The target is the UPF0332 protein TM_1000 from Thermotoga maritima.

Target sequence: MNEKEKIIEYWRRRARECLDDAKLLLKNERLHSAVNRIYYALFYQVSALLLAKGLSFSKHSGVLAAFNREFVKTGKVNKELGKFYNRMFEHRKTGDYGELVEFEEENVKDWIRKAEGFLDAIEKLIEDLKRA

Starting nanobody (VHH) binder, numbered sequentially along the chain: EVQLVESGGGVVQPGGSLRLSCAASGFRLRDYSMSWVRQAPGKGPEWVSSILARDDVTLYADSVKGRFTISRDNSKNTLYLQMNSLRPEDTALYYCARDDNGGFLIFNVGGLEHSSQGTLVTVSS

Co-folded model of the target and the binder:
């Protein structure tokens, strides 16, 4: 396994671990921490996808831009998943300034469910790129 | 406060060995991906090796694979780079860096937020 493949597999594993952590944090009513873990679950999975296409970035905004350009605008990923990633990206950016955003438990439950579907959809694309 | 302090540089003949150390404080090394980066005089920074967070998966640049070994000792909160079979082209300032963004350093060393000052390694006869 070359270095690129090792990183792709590591990021896929980290994505699932982050989502599992989000579920545990939600169970313990730590909503802000859960949302942080949801974002990172998406981020790692998208980073793995982009690296499977030979793309990597130094900034979170670069990952977002490339994901939209290469997968959302081309129709390979539906627009609702693109909107979901952007929403979680924005929550990460704004969560650093105290009580600017309050999260509701039911919303976090819904976001975890959407994140599961997001990871599954991206996983399929990663596997398709590896076999093509 | 996050601090990284490296040591172990020096002058060595081709074919020789050195071990670099990077002592960390203010965070647990195990929780972060850690990298060694080098910069030869007049050149840009070059990624050398990484050890990934929570997993002890190690990664190496092609130029050092088989000669260098990255490791960490969590009890001492210290990162190591064992450099064997050194060549003149390995001459550089070596520093360690923490990856806050989950692996970006591996491909893009320009995003370093926490790095040590560096220790000089000179390989010459």
């Amino acid at each position: 396994m070359n270095e690129k493949e090792k990183i792709i597999e590591y990021w896929r594993r980290r994505a699932r671990e982050c989502l599992d952590d989000a579920k545990l944090l939600l169970k313990n009513e730590r909503l802000h921490s859960a949302v942080n873990r949801i974002y990172y679950a998406l981020f790692y999975q998208v980073s793995a996808l982009l690296l499977a296409k030979g793309l990597s970035f130094s900034k979170h905004s670069g990952v977002l831009a490339a994901f939209n350009r290469e997968f959302v605008k081309t129709g390979k990923v539906n627009k609702e998943l693109g909107k979901f990633y952007n929403r979680m990206f924005e929550h990460r950016k704004t969560g650093d300034y105290g009580e600017l955003v309050e999260f509701e438990e039911e919303n976090v439950k819904d976001w975890i469910r959407k994140a599961e579907g997001f990871l599954d959809a991206i996983e399929k694309l990663i596997e398709d790129l590896k076999r093509a | 406060e996050v601090q990284l302090v490296e040591s172990g540089g020096g002058v060595v003949q081709p074919g020789g060995s050195l071990r670099l150390s990077c002592a960390a404080s203010g965070f647990r090394l195990r929780d972060y991906s850690m990298s060694w980066v080098r910069q030869a005089p007049g050149k840009g920074p070059e990624w050398v090796s990484s050890i990934l967070a929570r997993d002890d998966v190690t990664l190496y640049a092609d130029s050092v694979k088989g000669r260098f070994t990255i490791s960490r000792d969590n009890s001492k909160n210290t990162l190591y780079l064992q450099m064997n079979s050194l060549r003149p082209e390995d001459t550089a300032l070596y520093y360690c860096a923490r990856d806050d963004n989950g692996g970006f350093l591996i491909f893009n060393v320009g995003g370093l937020e926490h790095s040590s000052q560096g220790t000089l390694v000179t390989v010459s006869s």

All structures and binding outcomes described here are computed predictions, not measurements.

## Variant 1: R54G

R54G removes a binder arginine that lies close to the like charge of target R14. With this replacement, the predicted association with the target deteriorates sharply.

The binder can no longer be placed reliably on the target, so there are no new contacts to interpret. Relieving charge repulsion would not explain the loss; the flexibility of glycine may instead unsettle this loop. The starting design remains the parent sequence.

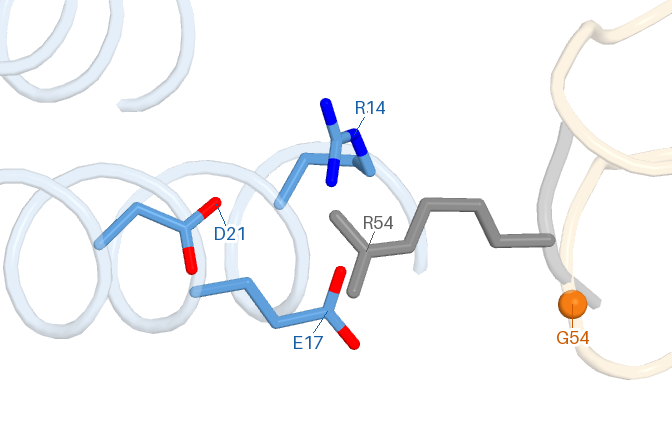
R54G is shown with the old side chain in gray, the new residue in orange and target R14, E17 and D21 in blue. Each close-up shows one of several predicted models, with close polar atoms joined by dashes; the text goes by what most predictions agree on, which may be fewer bonds.

## Variant 2: F107W

F107W enlarges a binder ring that rests against target I7, L51 and S56. The replacement is predicted to make the binder neither tighter nor looser than the parent sequence.

The tryptophan keeps target I7 and L51 and trades S56 for K4, while binder F104 gains target K59 and loses F43. This largely hydrophobic patch seems to accept either ring, with no reward for extra size. F107 stays.

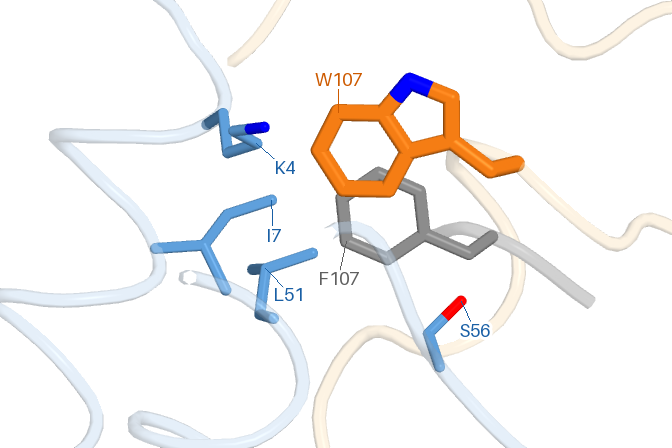
F107W is shown with target K4, I7, L51 and S56.

## Variant 3: R28T+N101F

Binder R28 has no lasting contact with the target, while N101 hydrogen-bonds to target H60. The R28T+N101F variant is no different from the parent sequence in predicted binding.

T28 also stays off the target, and F101 lies against target H60. Aromatic packing may make up for the lost hydrogen bond, though the two replacements could also offset each other. The pair is not carried forward.

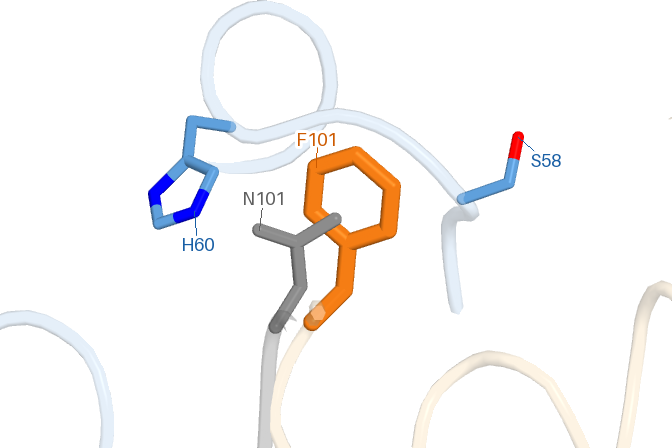
N101F is shown with target S58 and H60.

## Variant 4: R30N

R30N replaces a binder arginine that makes no persistent target contact. With R30N, the modelled association seems to deteriorate.

N30 does not engage the target either, but contacts shift elsewhere. Binder A53 loses its backbone hydrogen bond to target Y10 and binder F107 leaves target L51, while binder L105 and N108 pick up target S58 and S56, respectively. R30 may help position the binding loops indirectly, and it is retained.

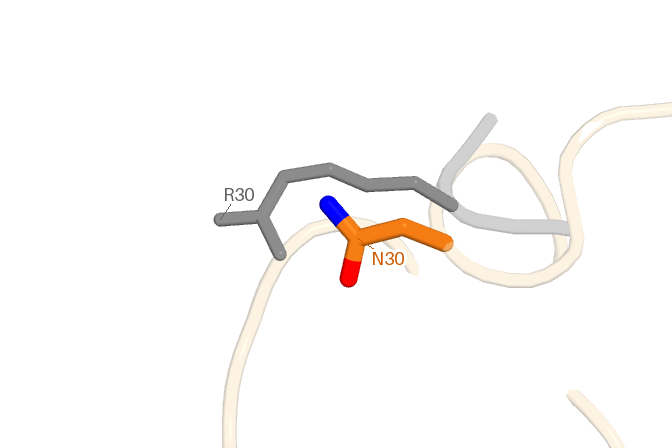
R30N is shown with no target residue near enough to be drawn.

## Variant 5: G102I

G102I adds a branched side chain where the binder backbone hydrogen-bonds to target W11. It is predicted to make the binder much looser than the parent sequence.

No dependable bound arrangement emerges. A plausible reason is that isoleucine crowds the close approach to target W11, or cannot adopt the backbone shape that glycine allows. G102 stays.

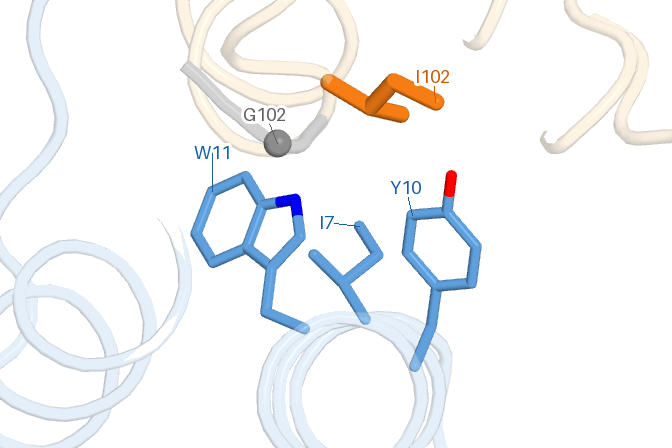
G102I is shown with the old binder laid onto the new pose, beside target I7, Y10 and W11.

## Variant 6: N101F+L105A

In the parent sequence, N101 hydrogen-bonds to target H60, and binder L105 has no stable target partner. The N101F+L105A variant is a stronger binder than the parent sequence by prediction.

F101 now lies along target S58, K59 and H60, while A105 makes no lasting contact. Since N101F brings no gain alongside R28T, trimming residue 105 may let the loop seat the ring more fully. Neither replacement is tested alone, however, so the credit belongs to the pair. Both enter the parent sequence.

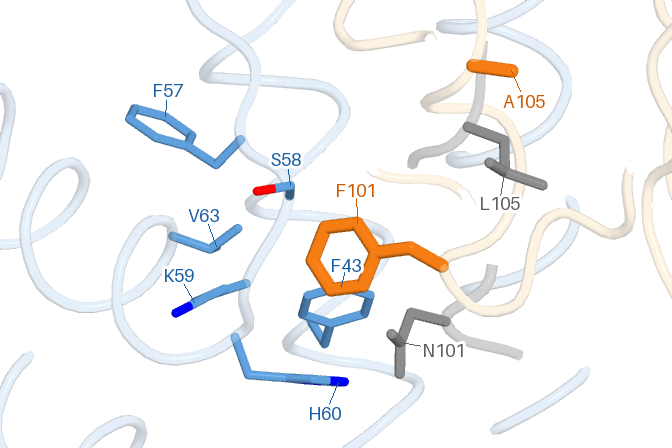
N101F+L105A is shown with target F43, F57, S58, K59, H60 and V63.

## Variant 7: L52M+T58Y

Binder L52 sits against target Y10, and binder T58 forms a backbone hydrogen bond to target K6. With L52M+T58Y, the computed association appears to weaken.

Both new residues keep those contacts. Binder R54 gains salt bridges to target E17 and D21, and binder F107 reaches target W11, but binder A53 loses its hydrogen bond to target Y10 and binder V57 leaves target K6. The fit along this target helix may be disturbed, though neither replacement can be singled out. Both are dropped.

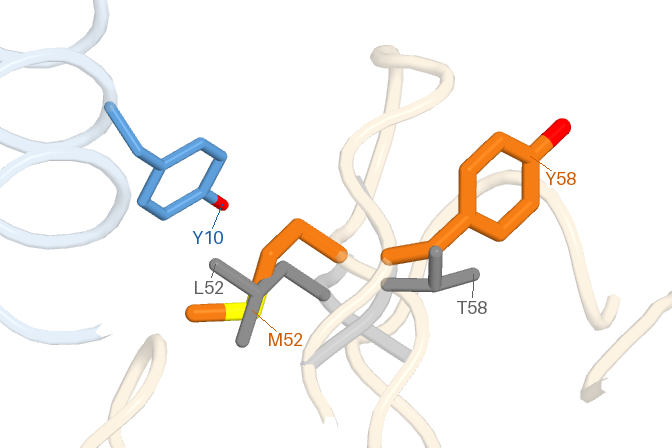
L52M+T58Y is shown with target Y10.

## Variant 8: N108T

N108T changes a binder residue that hydrogen-bonds to target S58. The binder is expected to be neither tighter nor looser than the parent sequence.

Threonine touches target S58 without the hydrogen bond. Binder A53 and D55 lose contacts with target Y10, and binder F101 loses target S58. These losses do not explain the unchanged outcome, but they suggest that the hydrogen bond from residue 108 is dispensable. The parent sequence keeps N108.

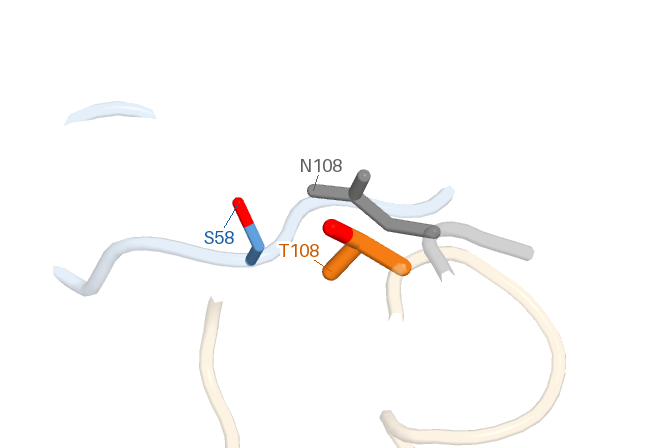
N108T is shown with target S58.

## Variant 9: D55H

Binder D55 rests on target Y10 and forms a salt bridge with target R13, but also sits near the negative charge of target E17. The D55H variant is predicted to be a stronger binder than the parent sequence.

Histidine lies against target Y10 and R13 and hydrogen-bonds to both R13 and E17, although binder V57 loses its contact with target K6. A largely neutral ring that can donate and accept hydrogen bonds probably suits these adjacent opposite charges better than aspartate, which attracts one and repels the other. D55H joins the parent sequence.

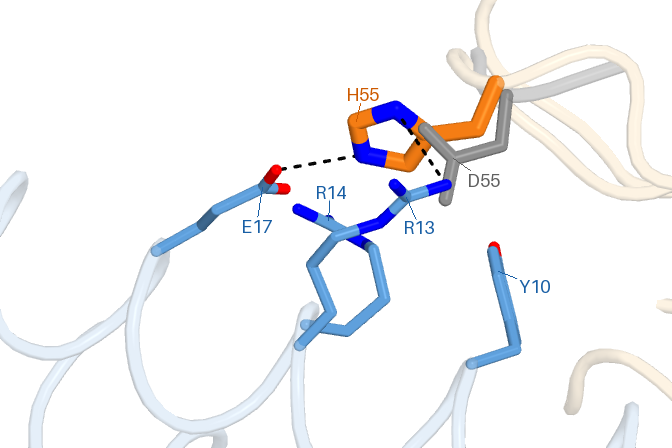
D55H is shown with target Y10, R13, R14 and E17.

## Variant 10: H55D+G102A

H55D+G102A exchanges the binder histidine that engages target Y10, R13 and E17, and adds a methyl group to the glycine whose backbone bonds to target W11. With this pair, the predicted association deteriorates.

D55 touches target Y10 and restores the R13 salt bridge, but lacks the bond to E17. A102 keeps the backbone hydrogen bond and also presses against target W11, which binder F104 no longer touches. Undoing the favorable D55H replacement could account for the decline, so the effect of alanine itself is unresolved. H55 and G102 stay.

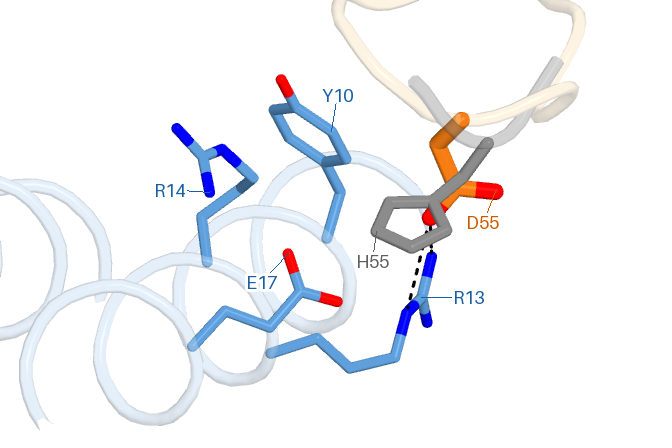
H55D is shown with target Y10, R13, R14 and E17.

## Variant 11: L59I

L59I moves the branch point of a binder side chain nestled against target E3, K6 and I7. As modelled, it likely leaves the binder about as tight as the parent sequence.

Isoleucine meets the same target residues. Elsewhere, binder V57 regains target K6 and binder F101 loses target H60. The site seems to accommodate either aliphatic shape, and L59 is kept.

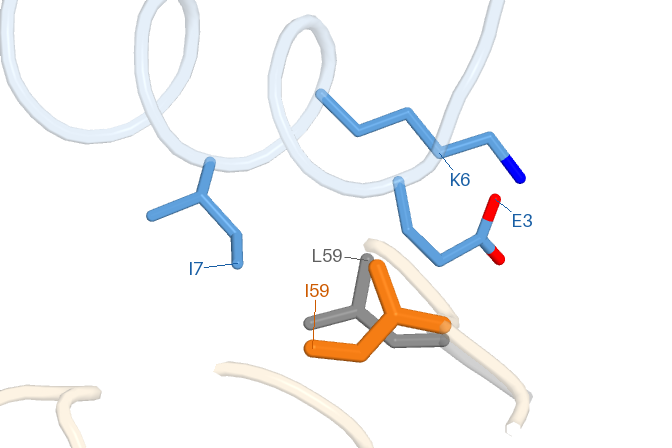
L59I is shown with target E3, K6 and I7.

## Variant 12: A53W

Binder A53 contacts target Y10 through a backbone hydrogen bond. The A53W variant is computed to be a weaker binder than the parent sequence.

Tryptophan preserves that bond and leans on target R14, and binder R54 gains a salt bridge to target E17. However, binder T58 loses its backbone hydrogen bond to target K6. The bulky ring may shift the binder against the helix at a cost that the added contacts do not repay. A53 stays.

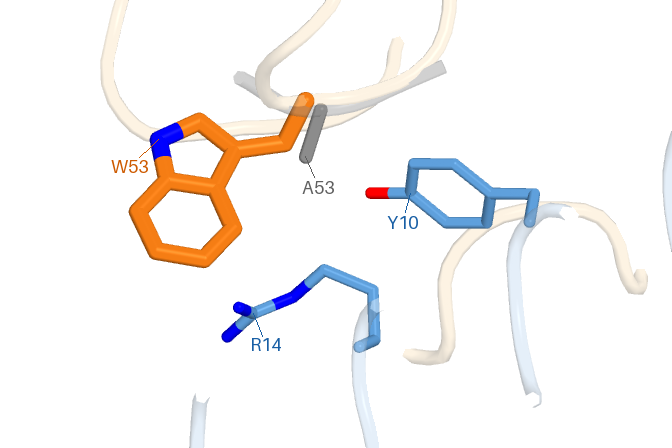
A53W is shown with target Y10 and R14.

## Variant 13: F104L

F104L replaces a binder ring that, in the current parent sequence, contacts target W11, S56 and F57. With F104L, the predicted association seems to hold.

Leucine touches target S58 instead. Giving up the ring's contacts at no apparent cost suggests that this position does not need an aromatic side chain. The replacement is not carried forward.

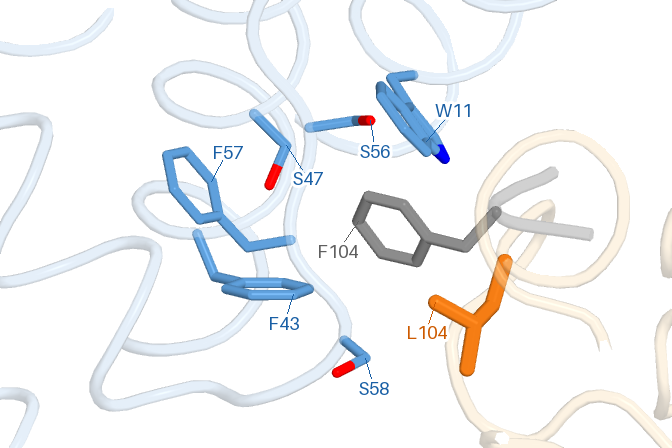
F104L is shown with target W11, F43, S47, S56, F57 and S58.

## Variant 14: F104V

F104V puts a short, branched side chain in place of the same binder ring, which lies against target W11, S56 and F57. It is predicted to make the binder slightly tighter than the parent sequence.

Valine keeps only the contact with target W11, which leucine lacks. It may preserve useful packing there while fitting the loop more easily than phenylalanine, though so small a gain supports only a tentative explanation. F104V is carried forward.

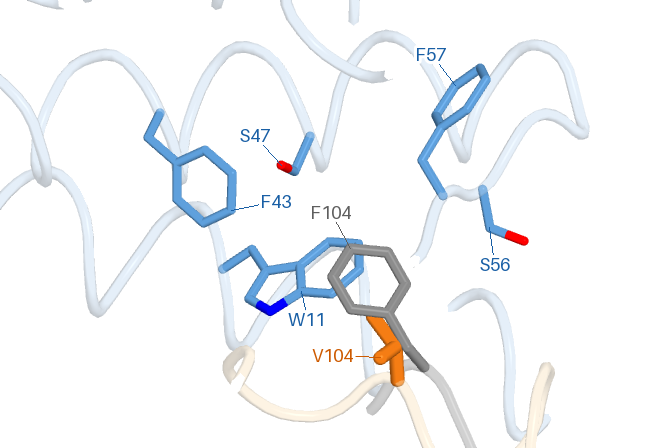
F104V is shown with target W11, F43, S47, S56 and F57.

## The resulting design

The best design overall carries D55H+N101F+F104V+L105A. Its predicted binding is far better than that of the starting design, and the modelled interface is of moderate confidence.

Final binder sequence: EVQLVESGGGVVQPGGSLRLSCAASGFRLRDYSMSWVRQAPGKGPEWVSSILARHDVTLYADSVKGRFTISRDNSKNTLYLQMNSLRPEDTALYYCARDDFGGVAIFNVGGLEHSSQGTLVTVSS

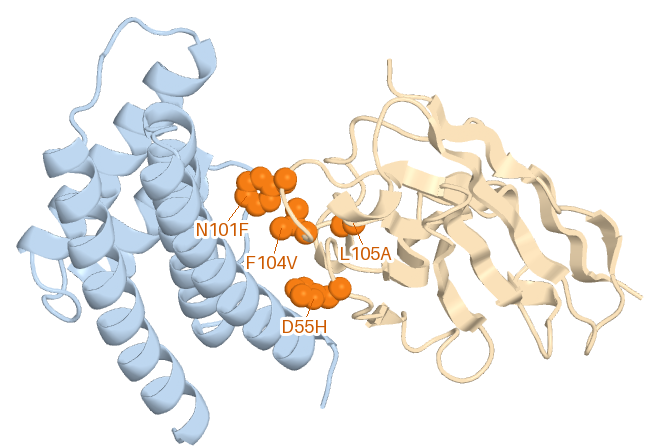
The whole final complex is shown with the target in pale blue, the binder in pale orange and the side chains that differ from the start as orange spheres.

## What the predictions favor

Along the target helix that carries E3 to E17, the predictions favor a close fit of backbone hydrogen bonds and hydrophobic side chains. Binder A53, T58, Y60 and G102 make backbone hydrogen bonds to target Y10, K6, E3 and W11, respectively, and binder K65 pairs with target E3. Binder L52 covers target Y10, while binder L59, I106 and F107 gather around target I7. Isoleucine at 59 and tryptophan at 107 are tolerated without benefit. The clearest gain from a single replacement is histidine at binder position 55, where it can hydrogen-bond to both target R13 and E17.

Around target S56 to H60, the predictions favor phenylalanine at binder position 101 together with alanine at 105. Valine at binder position 104, against target W11, has a slight edge over larger side chains, and binder position 108 accepts asparagine or threonine beside target S58.

The binder replacements most strongly disfavored are R54G and G102I, followed by A53W, R30N and the pairs L52M+T58Y and H55D+G102A. Added salt bridges or packing do not ensure better predicted binding when the existing fit shifts. The predictions favor keeping binder positions 53 and 102 small and retaining R30 and R54, even though the direct contacts of these arginines do not explain their value.